Designing an antibody Fv against Legionella geestiana RecX

A tyrosine in a loop stood out at this site on the regulatory protein RecX from Legionella geestiana, with helices offering leucines, valines and charged side chains around it. Every structure and binding outcome described here was predicted by computer, and none was measured.

Target: MSDDAYSCALRWLVRREYGAEELLKRLEAKGFGARAAREALDALQEQGYQSDVRFCEMLCRTRIRQGYGPRRIAGELRMLGVSPTLISAALNDAETDWEALARAVWEKKFSAEEAGDSPDSRARQQRFLLYRGFEADMVSRLLKT

Starting design: VH: EVQLVQSGAEVKKPGESLKISCKGSGYDFSKAFLHWVRQAPGQRLEWMGSIFPPIKFLAYNQKFKDRFVFSLDTSVSTAYLQISSLKAEDTAVYYCARLDMSRQGYWGQGTTVTVSS VL: DIQMTQSPSSVSASVGDRVTITCSASQGIGYLVNWYQQKPGKAPKLLIYHVSNLQSGVPSRFSGSGSGTDFTLTISSLQPEDFATYYCQYNSIKGSTFGGGTKLEIK

Predicted structure:
Amino acid sequence: MSDDAYSCALRWLVRREYGAEELLKRLEAKGFGARAAREALDALQEQGYQSDVRFCEMLCRTRIRQGYGPRRIAGELRMLGVSPTLISAALNDAETDWEALARAVWEKKFSAEEAGDSPDSRARQQRFLLYRGFEADMVSRLLKT
Amino acid sequence: EVQLVQSGAEVKKPGESLKISCKGSGYDFSKAFLHWVRQAPGQRLEWMGSIFPPIKFLAYNQKFKDRFVFSLDTSVSTAYLQISSLKAEDTAVYYCARLDMSRQGYWGQGTTVTVSS
Amino acid sequence: DIQMTQSPSSVSASVGDRVTITCSASQGIGYLVNWYQQKPGKAPKLLIYHVSNLQSGVPSRFSGSGSGTDFTLTISSLQPEDFATYYCQYNSIKGSTFGGGTKLEIK
Repeated sequence: MSDDAYSCALRWLVRREYGAEELLKRLEAKGFGARAAREALDALQEQGYQSDVRFCEMLCRTRIRQGYGPRRIAGELRMLGVSPTLISAALNDAETDWEALARAVWEKKFSAEEAGDSPDSRARQQRFLLYRGFEADMVSRLLKT
Repeated sequence: EVQLVQSGAEVKKPGESLKISCKGSGYDFSKAFLHWVRQAPGQRLEWMGSIFPPIKFLAYNQKFKDRFVFSLDTSVSTAYLQISSLKAEDTAVYYCARLDMSRQGYWGQGTTVTVSS
Repeated sequence: DIQMTQSPSSVSASVGDRVTITCSASQGIGYLVNWYQQKPGKAPKLLIYHVSNLQSGVPSRFSGSGSGTDFTLTISSLQPEDFATYYCQYNSIKGSTFGGGTKLEIK
């Protein structure tokens, strides 16, 4: 009658997508053994209730909407245990125009208050865009225009 | 082999109640979603909701939260859809289904419900 | 609250024709799109799952494609047995939404 690992994980998945490694860690933190957690994950994956592909796509979409660049998104996915192959595939999706996104983020943050082109202003703008996870060469190109 | 077998056709009058059964076999009934889908004559498929035994949780499409009650008896691998205070607009074919998050999609044969004076 | 808009609502075609049916979601839904075939008096039958994967036993003339909000079912060479209504479906752990259906009639 007590909840098993499968039921516990499925209760979480009803609310949002999870990565496989994130889910395993959370099940173990709840006190389930590693084998019970793995068996639950395997069943959930077989039924399609857990998918790293969907999790990765959902997280990427969410972070792009929030104005984050590929380095920040890759870092977050890596910390959540998503495979490097899947991260690379998601970030190299031809539909994502990272330069357009970087420009939109820059315009939203700086267009009204950073009219000057001083070295200090440009350095601050560069640090912000790099912090958001945009590539250094892309940021350099954007700030020269 | 996964099968879902539903109870037979019903002819009812407005104001009456009915209970449709859906018996599952070939899988662990207590570990999978079971969904209810309605199709009125000439209309699209409408998802009504699902029953989810592992966490004993029911999900209803908001349209069907009032007079429609999902339940199940895992000891006989049977789900139930109860409809109270029947209306003419409840005339439809009602399906139980395992709506697929993977490559498997299994449907009951459907239960035709006719509500008329 | 995702809506699936399916077009056309009906199509009339000849055996051997290429038929294309489209389905648009009200917002991005990833790869959670399935396609069903339904013949009169029968339960729906799964054809394509997760956008483009052909269900076992389904003829290879059926194919699916799409991403984001726009999805397509294609029948490359129409056969007499393909006379049916076709539904797209967004299917998630939280619930499901069907398109309005496309009735395929053979001339």

Numbering is sequential along each chain. Binder residues are marked VH or VL, and unmarked residues belong to RecX. At the start, VH Phe33, VH Met101 and VL Ile93 gathered around that tyrosine, Tyr49. Each variant was built on, and compared with, the incumbent, the best design up to that point.

Variant 1 put histidine in place of VL Leu32, a CDR-L1 residue resting against Arg54. Predicted affinity was about the same, and the edit was not kept. The pose shifted, with the histidine meeting Gly48 and hydrogen bonding to the Gln45 backbone, while VH Met101 left Gly48 and Tyr49. Gains and losses may have cancelled.

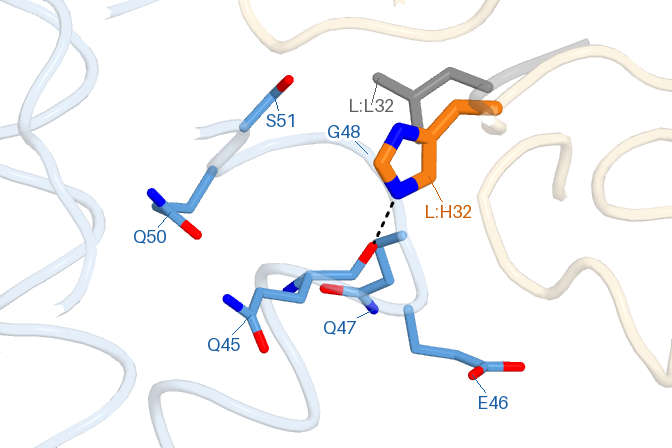
Histidine in place of VL Leu32 near Gln45 and Gly48, with the old binder laid onto the new pose, the old side chain gray, the new one orange and target residues blue. Only one of the repeated predictions is pictured each time, with dashes for its possible hydrogen bonds; the text follows the consensus of the predictions, so the two can differ.

Variant 2 tried leucine in place of VH Lys31, which formed a salt bridge from CDR-H1 to Asp4. It underperformed in silico and was dropped. No reliable pose emerged, so the cause is uncertain, although leucine has no charge to pair with an aspartate.

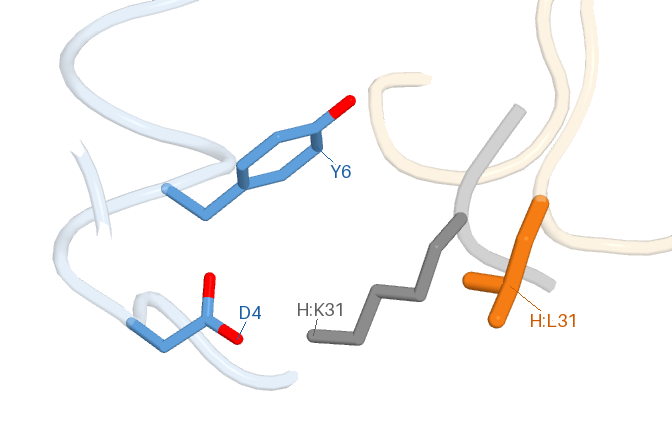
Leucine in place of VH Lys31, shown with Asp4 and Tyr6.

Variant 3 combined tyrosine in place of VH Lys56, which had no consistent partner, with tyrosine in place of VL Leu32, the neighbor of Arg54. The pair left predicted affinity essentially level and was set aside. VH Tyr56 found no partner either. VL Tyr32 lay against Gln45, Gly48 and Ser51 and hydrogen bonded to the Gln50 backbone, but the pose moved and CDR-H3 lost contacts as in variant 1, suggesting another even trade.

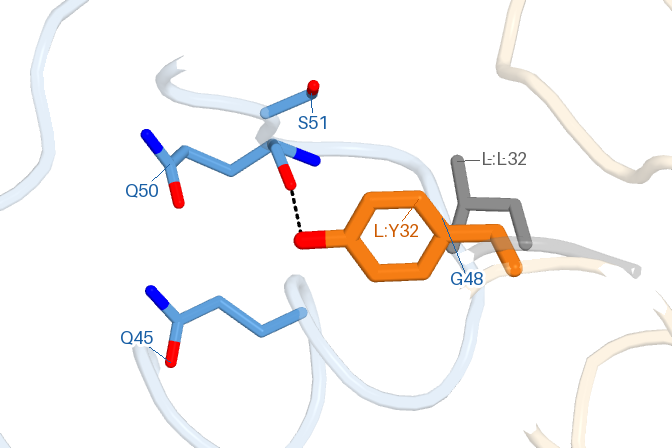
Tyrosine in place of VL Leu32 with Gln45, Gly48, Gln50 and Ser51, the old binder laid onto the new pose.

Variant 4 placed serine in place of VH Lys56, the CDR-H2 residue with no lasting target contact. Predicted affinity rose, making this the incumbent. The serine also stayed clear of RecX, while VH Met101 gained packing on Arg54. The local contacts do not explain the result, though shedding a positive charge from a loop that faced Arg11 might have helped.

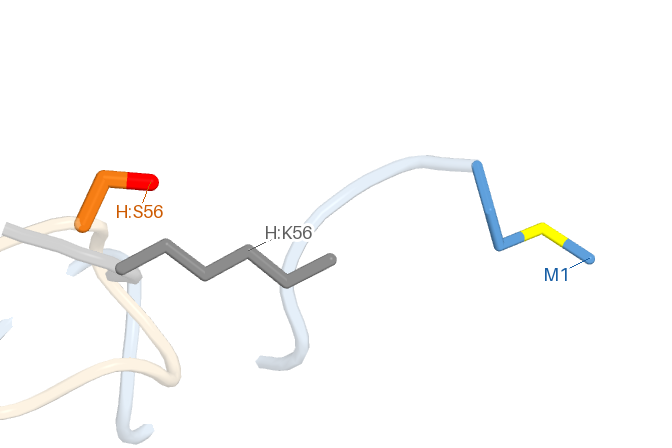
Serine in place of VH Lys56, shown with the target's Met1.

Variant 5 had alanine in place of VH Pro54, which only grazed Ser7 and Arg11. It was predicted to bind better and took over as the incumbent. The alanine just brushed Ser7. Elsewhere, VL Tyr31 gained a hydrogen bond to Arg54 and left Glu57, while CDR-H1 lost contacts with Tyr6 and Leu10. That mixed balance gives no clear reason, but removing the proline ring may have let CDR-H2 settle more easily.

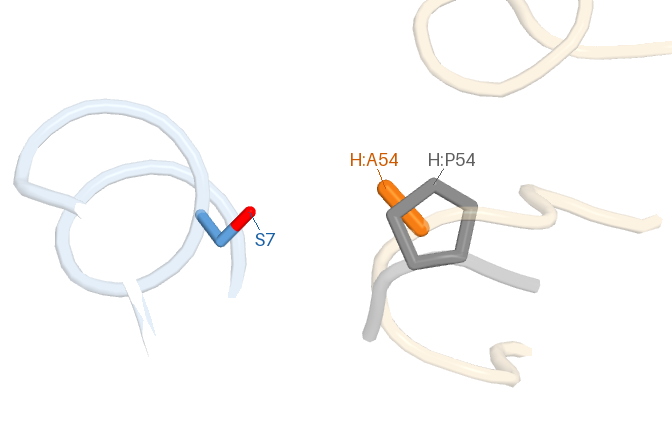
Alanine in place of VH Pro54, beside Ser7.

Variant 6 introduced tyrosine in place of VL Ile93, which reached from CDR-L3 to Leu13, Val14 and Tyr49. Predicted affinity hardly moved, so isoleucine stayed. The new ring packed against Tyr49 and Arg54 and hydrogen bonded to the Leu13 backbone. Losing the Val14 contact, along with VH Met101's hold on Tyr49, probably offset that.

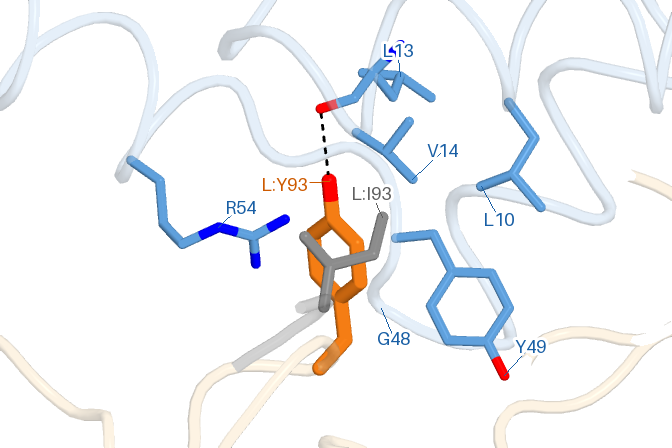
Tyrosine in place of VL Ile93, among Leu13, Val14, Tyr49 and Arg54.

Variant 7 used serine in place of VH Phe33, whose ring lay against Tyr49. Predicted affinity fell steeply, and the edit was discarded. Serine did hydrogen bond to Tyr49, but VH Phe52 lost its contact with Tyr6. A small hydroxyl was apparently a poor substitute for the broad nonpolar surface of a ring.

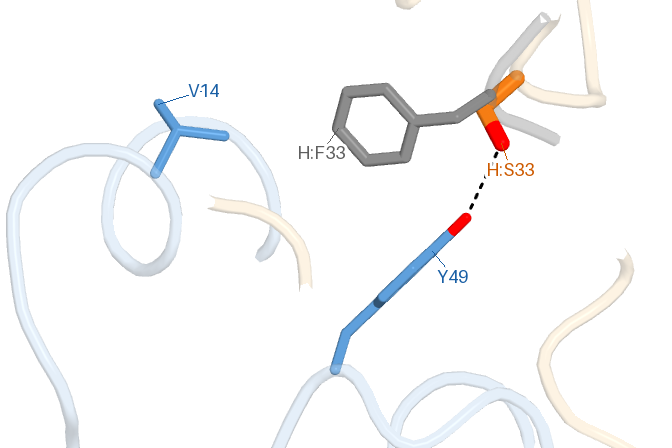
Serine in place of VH Phe33, with Val14 and Tyr49.

Variant 8 put proline in place of VH Asp100, a CDR-H3 residue then hydrogen bonded to Tyr49. It performed on a par with the incumbent in silico and was not adopted. Proline made no persistent contact, and both the Asp4 salt bridge and VL Tyr31's bond to Arg54 disappeared. VH Phe33 perhaps compensated by reaching Val14 and bonding to Tyr49 through its backbone.

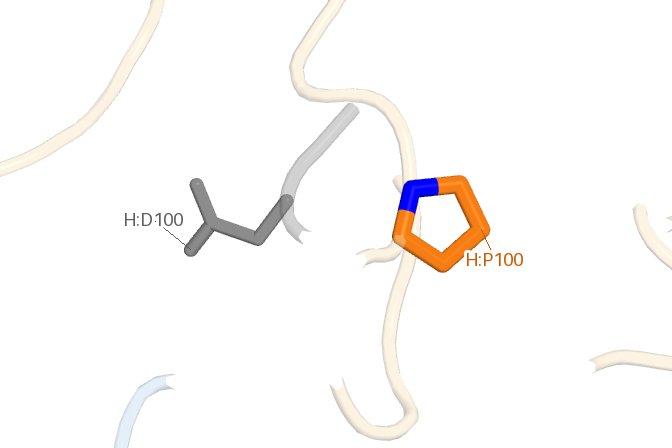
Proline in place of VH Asp100, with the old binder laid onto the new pose and no target residue near enough to draw.

Variant 9 tested proline in place of VH Ser102, which sat against Gln47 and shared a backbone-to-backbone hydrogen bond with it. Predicted affinity held steady, as did the incumbent. In a shifted pose, the proline, which has no backbone NH to donate, rested on Glu46. New packing on Leu10, Gln47 and Gly48 from other residues seemed to balance the losses.

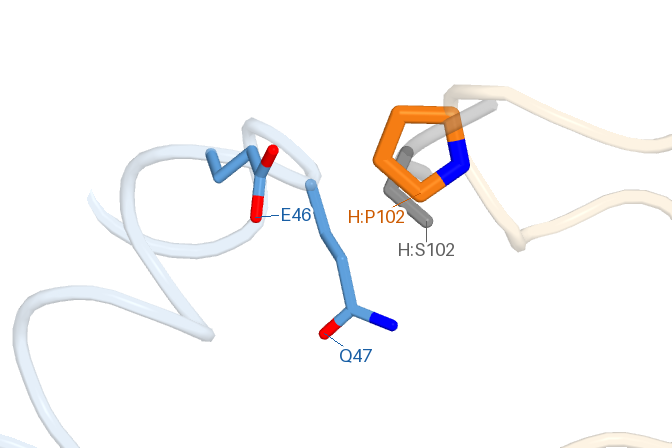
Proline in place of VH Ser102 near Glu46 and Gln47, the old binder laid onto the new pose.

Variant 10 had leucine in place of VH Ile55, which nestled against Ser7, Leu10 and Arg11 and bonded to Arg11 through its backbone. It was expected to be a weaker binder and was rejected. Leucine touched the same residues, but the hydrogen bond was gone. Isoleucine's branching close to the backbone may have positioned the loop for that bond.

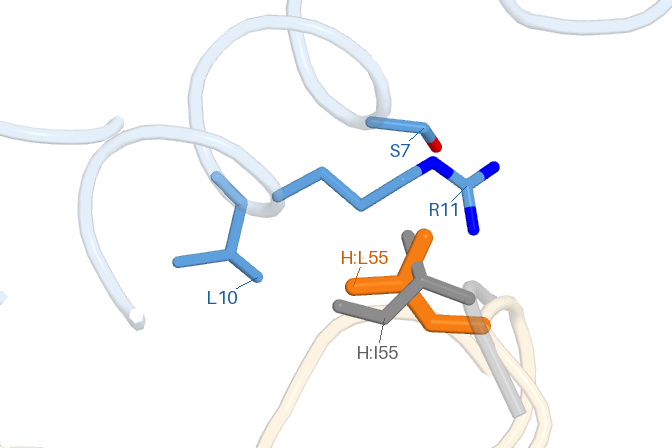
Leucine in place of VH Ile55, with Ser7, Leu10 and Arg11.

Variant 11 paired asparagine in place of VH Ile55 with threonine in place of VH Ser102, altering the contacts with Ser7, Leu10 and Arg11 and with Gln47, respectively. Predicted affinity decreased sharply, and neither edit was kept. The model could not place this variant with confidence. A polar amide opposite Leu10 is a plausible problem, but the effects of the edits cannot be separated.

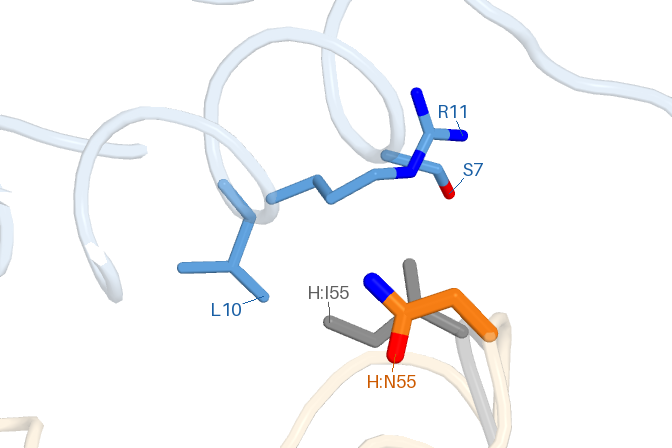
Asparagine in place of VH Ile55, shown with Ser7, Leu10 and Arg11.

Variant 12 combined arginine in place of VH Lys31 with serine in place of VL Gly30. The lysine had engaged Asp4, Tyr6 and, through its backbone, Gln47, whereas the glycine scarcely reached Glu57. The pair outperformed the incumbent in silico and replaced it. Arginine preserved the lysine's contacts, serine packed against Arg54 and hydrogen bonded to Glu57, and VH Phe33 gained a backbone bond to Tyr49. The added polar contacts could account for the gain, though neither edit was tested alone.

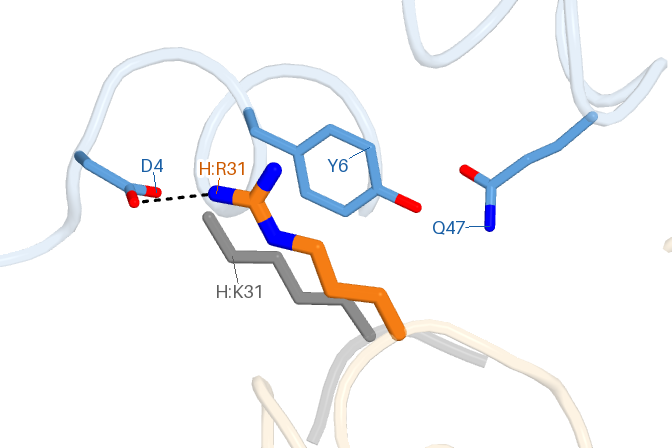
Arginine in place of VH Lys31, with Asp4, Tyr6 and Gln47.

Variant 13 tried phenylalanine in place of VH Asp100, which by now only skimmed Gln47. It was predicted to bind worse, so aspartate remained. The ring reached Tyr49, but VH Ser102 stopped packing against Gln47. Since proline had been tolerated here, the trouble was more likely added bulk than lost charge.

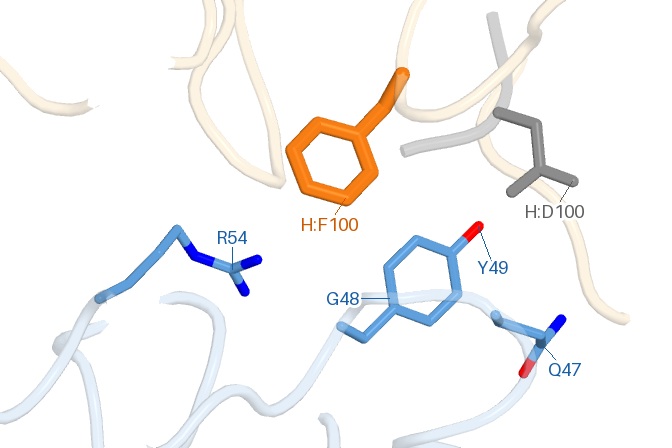
Phenylalanine in place of VH Asp100, with Gln47, Gly48, Tyr49 and Arg54.

Variant 14 put glutamine in place of VH Ile55, still in contact with Ser7, Leu10 and Arg11. A large fall in predicted affinity ruled it out. Glutamine touched and hydrogen bonded to Ser7 but abandoned Leu10 and Arg11, and contacts with Tyr49 and Gln47 were lost elsewhere. Together with the milder decline for leucine, this suggested that both nonpolar character and shape mattered here.

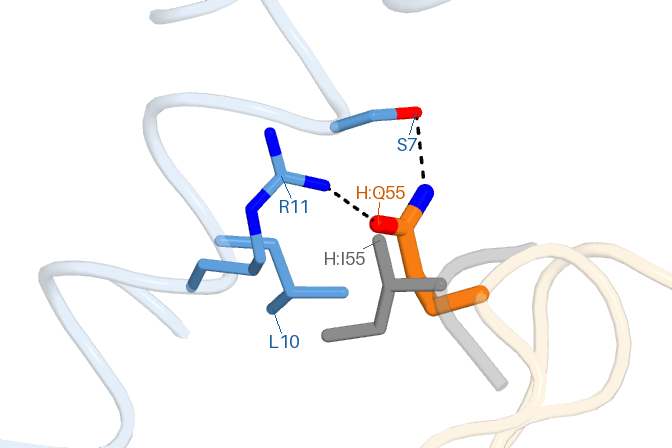
Glutamine in place of VH Ile55, with Ser7, Leu10 and Arg11.

Variant 15 used asparagine in place of VH Asp28, a CDR-H1 residue with no regular target contact. Predicted affinity was much the same, and the incumbent stood. Asparagine also went without a partner, so the charge here probably mattered little.

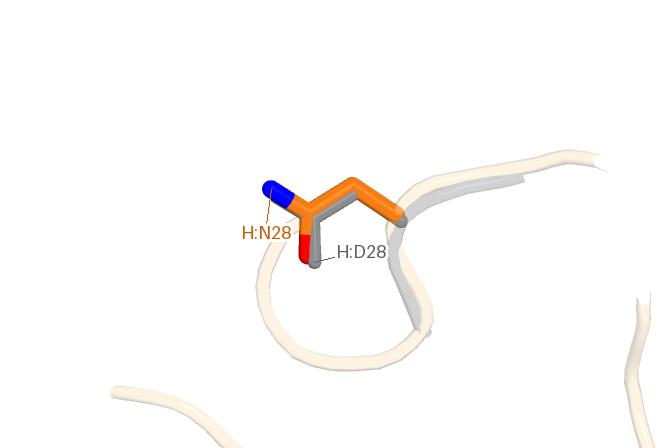
Asparagine in place of VH Asp28, with no target residue near enough to draw.

Variant 16 introduced proline in place of VH Arg31, the partner of Asp4, Tyr6 and Gln47. Predicted affinity decreased, and arginine was retained. Proline kept only the backbone bond to Gln47, and VH Phe33 lost its backbone bond to Tyr49. As with leucine earlier, removing the long cationic side chain was the likely cause.

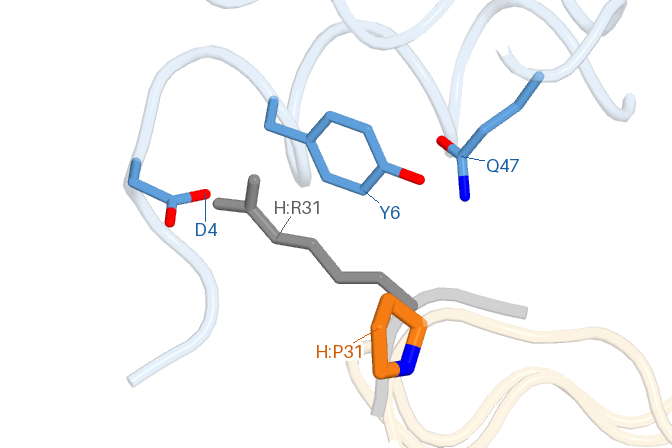
Proline in place of VH Arg31, with Asp4, Tyr6 and Gln47.

The best design overall was variant 12, carrying VH Arg31, VH Ala54, VH Ser56 and VL Ser30. It had a confidently modelled interface and was predicted to bind far better than the starting design.

Final design: VH: EVQLVQSGAEVKKPGESLKISCKGSGYDFSRAFLHWVRQAPGQRLEWMGSIFPAISFLAYNQKFKDRFVFSLDTSVSTAYLQISSLKAEDTAVYYCARLDMSRQGYWGQGTTVTVSS VL: DIQMTQSPSSVSASVGDRVTITCSASQGISYLVNWYQQKPGKAPKLLIYHVSNLQSGVPSRFSGSGSGTDFTLTISSLQPEDFATYYCQYNSIKGSTFGGGTKLEIK

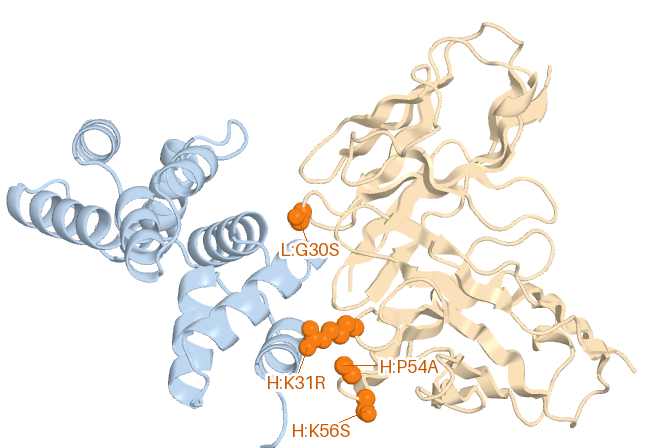
The final complex, with RecX pale blue, the binder pale orange and side chains that differ from the start as orange spheres.

The predictions favored a binder that covered Tyr49 and the nearby helix with nonpolar side chains. That meant an aromatic ring at VH 33 against Tyr49 and isoleucine at VH 55 against Ser7, Leu10 and Arg11, supported in the final model by VH Phe52, VH Phe57, VH Met101 and VL Ile93. Around this core they favored a long positive side chain at VH 31 facing Asp4, and small residues at VH 54 and VH 56. Serine at VL 30, facing Arg54 and Glu57, was favored in combination with VH Arg31. VH 28, VH 102, VL 32 and VL 93 tolerated edits without a predicted gain.

The predictions argued against polar replacements at VH 33 or VH 55, even leucine at VH 55, uncharged residues at VH 31 and a bulky ring at VH 100. On this surface, a new hydrogen bond was not expected to make up for the loss of core packing.